# Designing a helical minibinder against DsrH

This site on the sulfur relay protein DsrH, from Piscirickettsiaceae, poses a problem of mixed chemistry. Aliphatic and aromatic side chains lie beside acidic, basic and polar groups, spread over helix, strand and loop. A binder has to cover the nonpolar surface without stranding the polar groups or crowding like charges together.

Target sequence: MLFILNKNNCIARMHIENAAKGDIILLIEEAVYAAIENNQPRLASDAKVYALEPDMQARGITAKQCQCDTEYVDYNGFVELVATNNPVRSAF

Starting binder, with 86 residues and two helices facing the site: NEEEEEEVEELIRILHELFRDFEDLFFYIMRRILRRILRREEEEEDEEGRRLRRSYIRLFRMMFFIMRIAHEIFEDIIDEIQRAAQ

Predicted structure:
Amino acid sequence: MLFILNKNNCIARMHIENAAKGDIILLIEEAVYAAIENNQPRLASDAKVYALEPDMQARGITAKQCQCDTEYVDYNGFVELVATNNPVRSAF
Amino acid sequence: NEEEEEEVEELIRILHELFRDFEDLFFYIMRRILRRILRREEEEEDEEGRRLRRSYIRLFRMMFFIMRIAHEIFEDIIDEIQRAAQ
């Protein structure tokens, strides 16, 4: 199942932590901040985590600022995730 | 005013359900359109198929962005309705 998150808040982080193995998380808009590595605990999830690259670029976030197991997709990758995963949920 | 508060809460619940159903419908339709484009691209292996996919990407980006903006406006309206019901 594909979860699309657009906010970096406590609710969004709960979705990330509660996602099952085989689920996919796509971070868009403000949620891309969740991929940034810092002194905080590493983003913990059994799901594969993607971040939308255009939204990261718009916010000045680079790949070297981010956790190493986060992958990046452009809009082609976004569309491919939607095509290959069902159901899709926006968890706002 | 307890009766009015219940009506407002029920309206808000209905509106949230409608937006959830709209998002589900959006992804369902866009997925079906994409599958037709990919099938054509495989069969023809030509520039027209690639052009259709690029056009689809532009459409998807635009419609998804509009859907996100509409959702933000909806949440702002809900906040105003809740404040007015105090």

All structures and binding effects described here are computed estimates, and none has been checked by experiment. Each variant is made from the incumbent, the best design so far, and compared with it. Substitutions are always in the binder.

## Variant 1

Glu23 to Lys and Arg35 to Gln in helix 1, with Arg53 to Tyr and Ile57 to Thr in helix 2, give a variant that underperforms the starting design in silico. No reliable pose emerges. The first three original residues only graze the target, whereas Ile57 rests against its Tyr75, Asn76 and Val79. A smaller, polar threonine may cover that patch poorly, but the four effects cannot be separated.

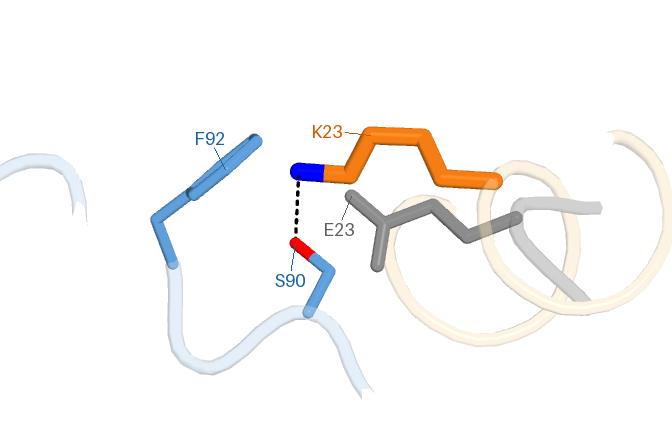
Glu23 to Lys near target Ser90 and Phe92, with the old side chain in gray, the new one in orange and target residues in blue. Throughout, dashed lines are the polar contacts of just the one model drawn; a bond that most other predictions lack is treated as absent in the text.

## Variant 2

Arg31 to Gln in helix 1 and Arg68 to Asp in helix 2 together underperform in silico, leaving the placement of the binder uncertain. In the incumbent, Arg31 hydrogen-bonds to the backbone of target Val82, and Arg68 forms a salt bridge with target Glu29. Glutamine has less reach, and aspartate would bring a like charge toward Glu29, so either could be responsible.

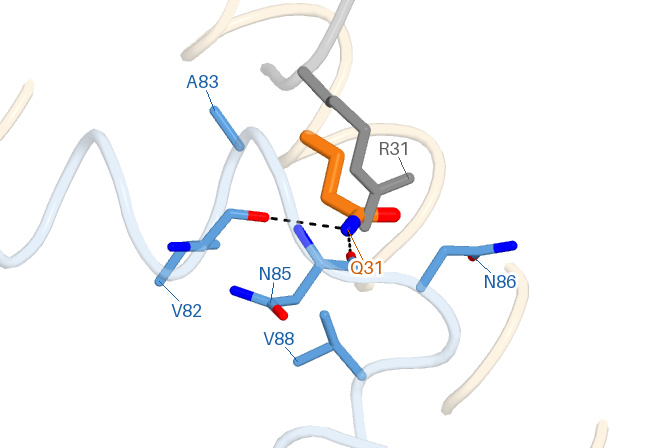
Arg31 to Gln, with target Val82, Ala83, Asn85, Asn86 and Val88.

## Variant 3

With Phe74 to Leu in helix 2, the variant outperforms in silico and becomes the incumbent. Neither side chain makes lasting contact with the target, so direct contacts do not explain the gain. Leucine may suit the binder's own helical packing better.

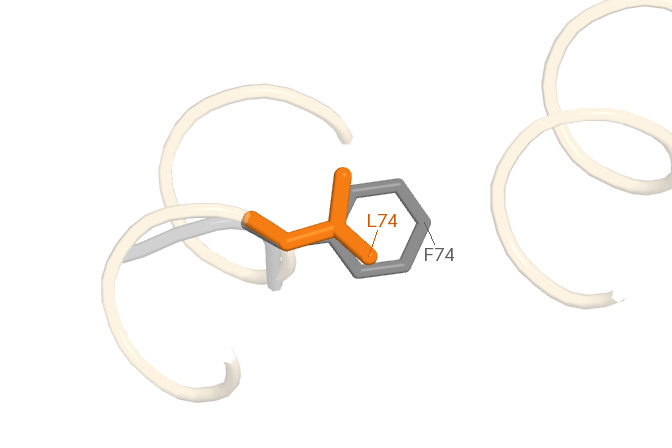
Phe74 to Leu, with the old binder laid onto the new pose and no target residue close enough to draw.

## Variant 4

Glu23 to Leu and Arg31 to Leu, both in helix 1, underperform in silico and yield no dependable pose. In the incumbent's model, Glu23 hydrogen-bonds to the target's Ser90 side chain and to the backbone of Ser90 and Ala91. Arg31 does the same with the target's Asn86 and the backbone of Val82 and Asn85. Leucine side chains can make none of these bonds, a likely reason for the setback.

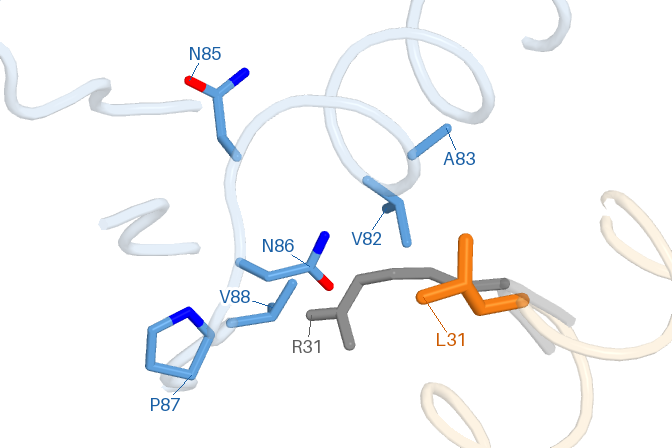
Arg31 to Leu, with target Val82, Ala83 and Asn85 through Val88.

## Variant 5

Combining Arg20 to Tyr with Phe27 to Gln in helix 1 underperforms by a wide margin in silico. The model cannot settle on a pose. Arg20 had been next to the like charge of target Arg89, while Phe27 covered target Ile4, Val82 and Val88. Putting a polar amide on that hydrophobic cluster is the more plausible cause, although neither substitution is tested alone.

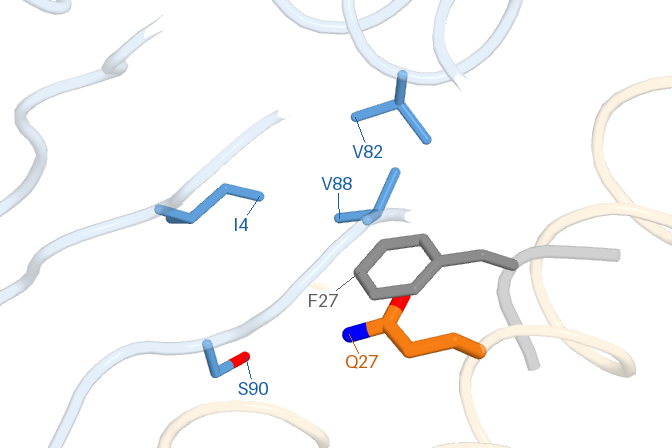
Phe27 to Gln, with target Ile4, Val82, Val88 and Ser90.

## Variant 6

This variant carries Phe19 to Trp in helix 1, plus Met62 to Arg, Arg68 to Leu and Ile81 to Met in helix 2. It outperforms in silico, and all four substitutions are carried forward.

Leu68 gives up the arginine's salt bridge to target Glu29 and its packing against Asn6 and Ile28. It lies on target Ala91 instead, a contact that position 19 loses. Positions 62 and 81 stay off the interface. Elsewhere, binder Leu34 and Arg35 pick up target Val82 and Ala83, respectively, while Tyr56 leaves Val79. No single substitution can take the credit, but the Glu29 bridge appears dispensable.

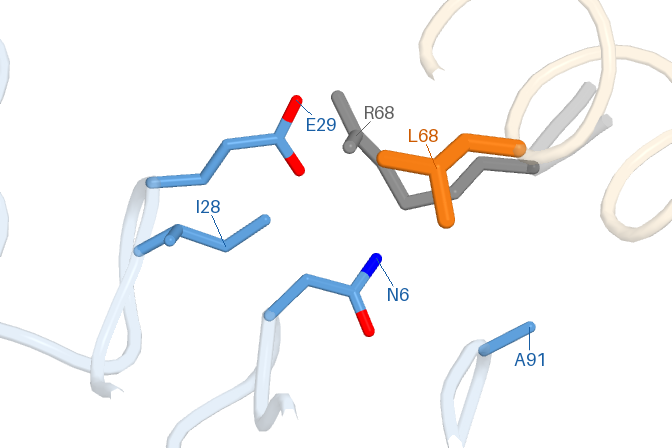
Arg68 to Leu, with target Asn6, Ile28, Glu29 and Ala91.

## Variant 7

Leu38 to Lys in helix 1, paired with Phe64 to Leu in helix 2, outperforms in silico and gives a new incumbent. Lys38 turns a simple packing contact with target Glu80 into a salt bridge, a natural match for a carboxylate. Leu64 retains only target Phe78, whereas the phenylalanine also reached Ile4, Ile28 and Ser90.

Binder Arg31 gains a hydrogen bond to the target's Val82 backbone and Arg53 one to Asn76, while Leu34 and Arg35 lose their recent contacts. The benefit could come from the new charge pair, a better seat for the smaller leucine, or both.

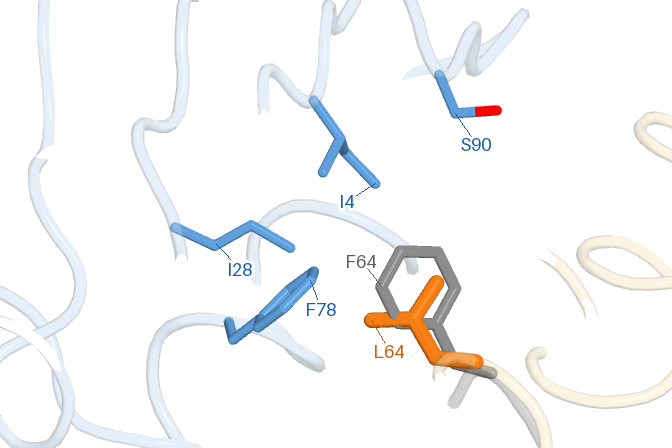
Phe64 to Leu, with target Ile4, Ile28, Phe78 and Ser90.

## Variant 8

Changing Glu23 to Asp in helix 1 underperforms in silico. Aspartate keeps the hydrogen bonds to target Ser90 but loses the glutamate's salt bridge and packing with Arg89. One methylene shorter, it seems unable to serve both partners. Binder Arg53 gains a bridge to target Glu80, while Arg31 loses its bond to the Asn85 backbone.

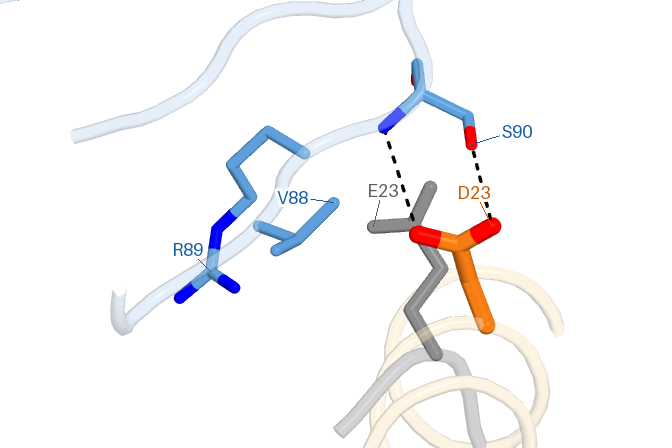
Glu23 to Asp, with target Val88, Arg89 and Ser90.

## Variant 9

Leu34 to Tyr in helix 1 joins Arg53 to Thr, Phe60 to Trp and Phe65 to Ile in helix 2. In silico, the result underperforms heavily.

Tyr34 extends from target Val79 to Ala83 and hydrogen-bonds to Glu80, but binder Lys38 loses its bridge to that same glutamate. Thr53 drops the bond to target Asn76, Trp60 loses the phenylalanine's contact with Tyr75, and position 65 still only brushes Glu29. The larger rings may disturb a close fit, though the blame cannot be assigned.

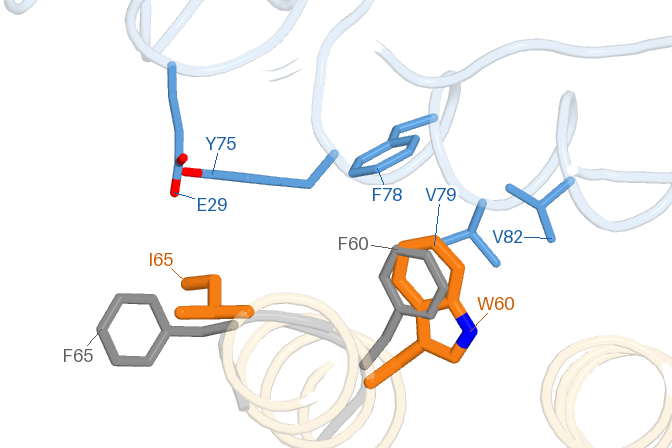
Phe60 to Trp and Phe65 to Ile, with target Glu29, Tyr75, Phe78, Val79 and Val82.

## Variant 10

Arg20 to Asn in helix 1 outperforms in silico and is kept. Asparagine still lies against target Arg89 but no longer sets a positive charge beside it, so relief of repulsion is the likely benefit. Binder His71 also gains packing with target Ser90. The result adds to the suspicion that the change at Phe27 hurt variant 5, which also removed this charge.

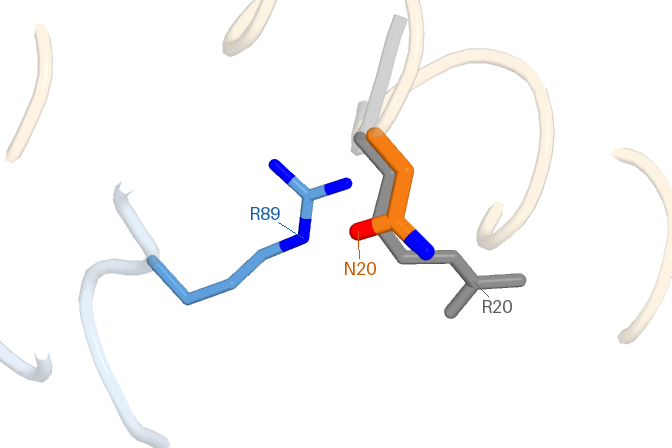
Arg20 to Asn beside target Arg89.

## Variant 11

Glu23 to Asp in helix 1, now with Ile77 to Phe in helix 2, underperforms in silico. Asp23 holds target Ser90 and lets go of Arg89, while position 77 has no stable target contact in either form. Binder Trp19 gains hydrogen bonds to Ser90 as His71 loses its hold there, and binder Glu72 slips off target Phe92.

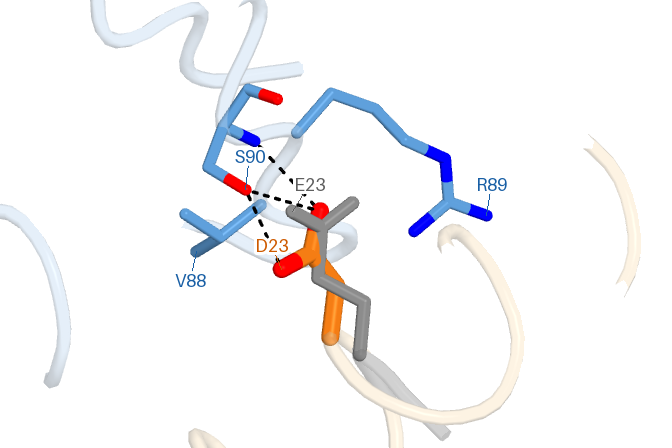
Glu23 to Asp, shown with target Val88, Arg89 and Ser90.

## Variant 12

On its own, Glu23 to Asp also underperforms the present incumbent in silico. The salt bridge with target Arg89 disappears again, as do binder His71's contacts with Ser90 and Phe60's with Val82. New contacts from binder Trp19 and Leu68 evidently do not compensate. The repeated loss of Arg89 suggests that length matters here as well as charge.

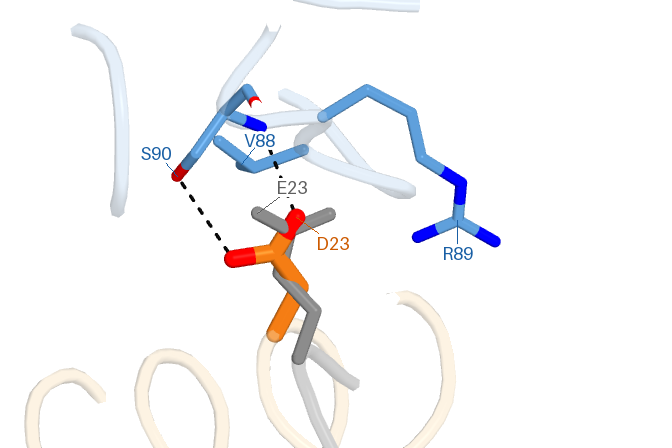
Glu23 to Asp alongside target Val88, Arg89 and Ser90.

## Variant 13

The variant with His16 to Tyr in helix 1 underperforms sharply in silico. Neither residue steadily touches the target, yet binder Phe60 loses target Val82 and His71 loses Ser90. An indirect shift in the helices is possible, but the contacts do not account for so large a drop.

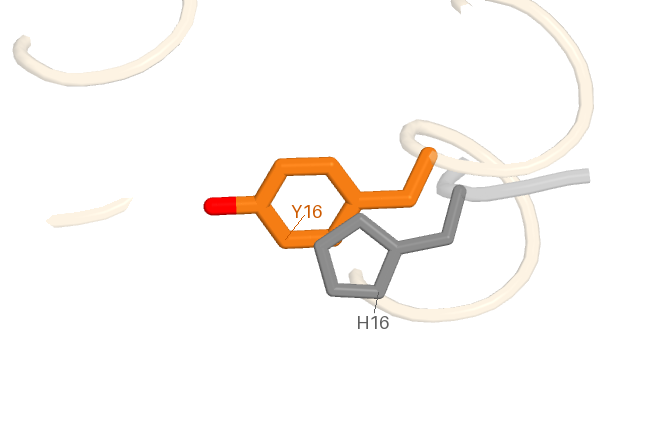
His16 to Tyr, with no target residue near enough to be drawn.

## Variant 14

Two helix 2 substitutions, Tyr56 to Phe and His71 to Lys, underperform in silico. Phe56 stays on target Val79. Lys71 keeps the histidine's hydrogen bond to target Ser90 and its contact with Phe92, and adds a bond to the Ser90 backbone, but no longer packs against that serine. A flexible chain may fit less well than a ring, or the missing tyrosine hydroxyl may matter.

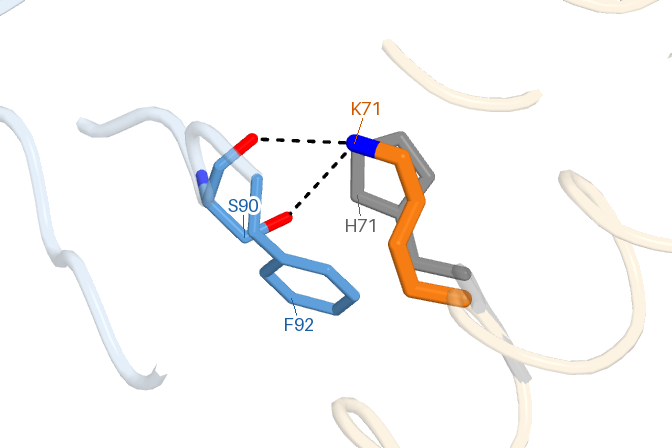
His71 to Lys, with target Ser90 and Phe92.

## Variant 15

Pairing Tyr56 to Phe with Phe65 to Arg, also in helix 2, underperforms in silico. Contact with target Val79 persists, and Arg65 makes a salt bridge to target Glu29, which the phenylalanine hardly reached. The contacts alone do not explain the decline. Phe56 is common to this variant and the previous one, making it a suspect, but it is never isolated.

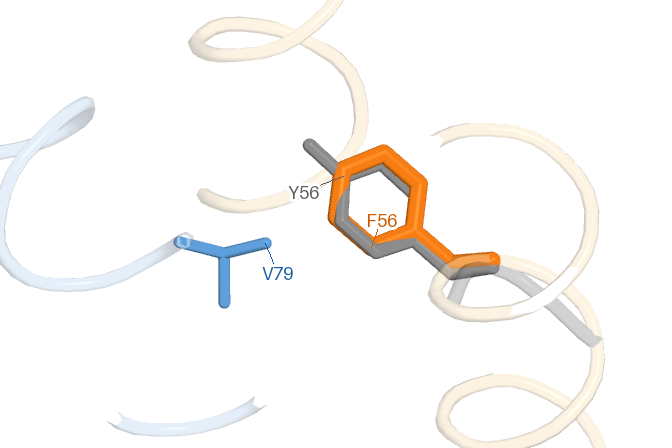
Tyr56 to Phe beside target Val79.

## Variant 16

Phe22 to Val in helix 1 performs about level with the incumbent in silico and is not adopted. Neither side chain engages the target consistently, which fits the position's tolerance of a smaller hydrophobic residue.

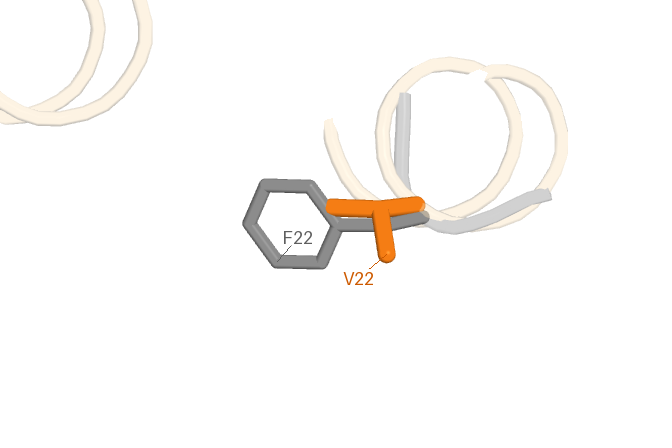
Phe22 to Val, with no target residue close enough to show.

## Variant 17

With Arg61 to Phe in helix 2, in silico performance is essentially unchanged, and the incumbent stays. The ring keeps the arginine's contact with target Tyr75 and adds Phe78. Binder Phe65 and Leu68 also gain contacts, but Phe27 loses target Ile4 and Ile57 loses Val79. These gains and losses may cancel.

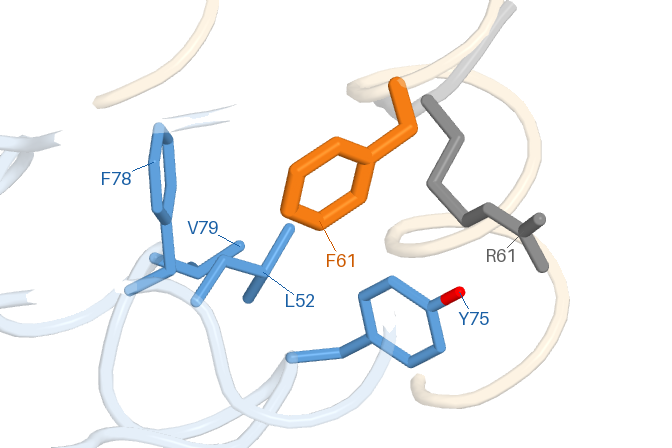
Arg61 to Phe, with target Leu52, Tyr75, Phe78 and Val79.

## Variant 18

Glu72 to Gly in helix 2 underperforms severely in silico. The glutamate forms a salt bridge with target Lys7 and lies against Phe92, whereas glycine loses the bridge and scarcely meets the ring. Glycine also tends to destabilize helices, which may add to the cost.

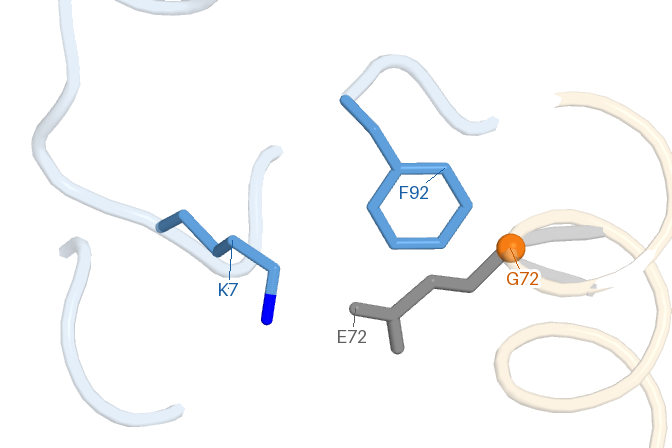
Glu72 to Gly, with target Lys7 and Phe92.

## The final design

Variant 10 is the best overall. It far outperforms the starting design in silico, and its interface is predicted with confidence. It carries Phe19 to Trp, Arg20 to Asn, Leu38 to Lys, Met62 to Arg, Phe64 to Leu, Arg68 to Leu, Phe74 to Leu and Ile81 to Met.

Final sequence: NEEEEEEVEELIRILHELWNDFEDLFFYIMRRILRRIKRREEEEEDEEGRRLRRSYIRLFRRMLFIMLIAHEILEDIIDEMQRAAQ

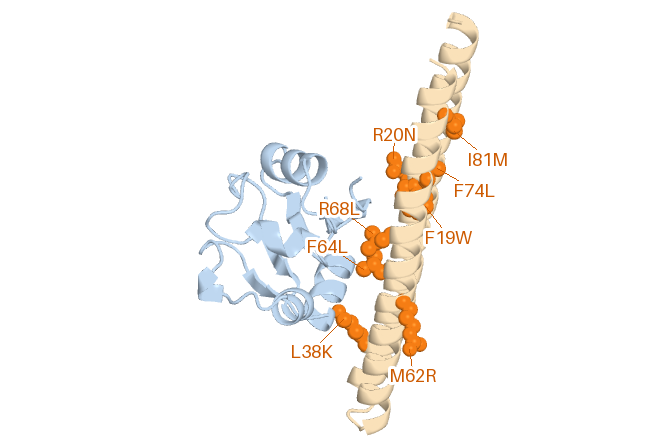
The final complex, with the target in pale blue, the binder in pale orange and side chains that differ from the start as orange spheres.

## What this target wants from a binder

The predictions favor a hydrophobic center. Binder Phe27 covers target Ile4, Val82 and Val88, while Leu34, Tyr56, Ile57, Phe60 and Leu64 cover the helical face made by Tyr75, Phe78, Val79 and Val82. Position 61 accepts arginine or phenylalanine against Tyr75.

Around that center, the models favor polar side chains with the right charge and reach. Binder Glu23 spans target Arg89 and Ser90, Asp24 also pairs with Arg89, and the neighboring position 20 does better as neutral asparagine than as arginine. Binder Lys38 pairs with target Glu80, and Glu72 with Lys7. Binder Arg31 and Arg53 supply hydrogen bonds to the target's backbone and Asn76, respectively, and His71 meets Ser90 and Phe92. A salt bridge to target Glu29 appears unnecessary.

Single substitutions argue against aspartate at binder position 23, glycine at 72 and tyrosine at 16, the last a reminder that positions off the interface also count. Combined substitutions warn, less conclusively, against polar residues at 27 or 57, larger rings at 34 or 60, and replacing Arg31 or Tyr56.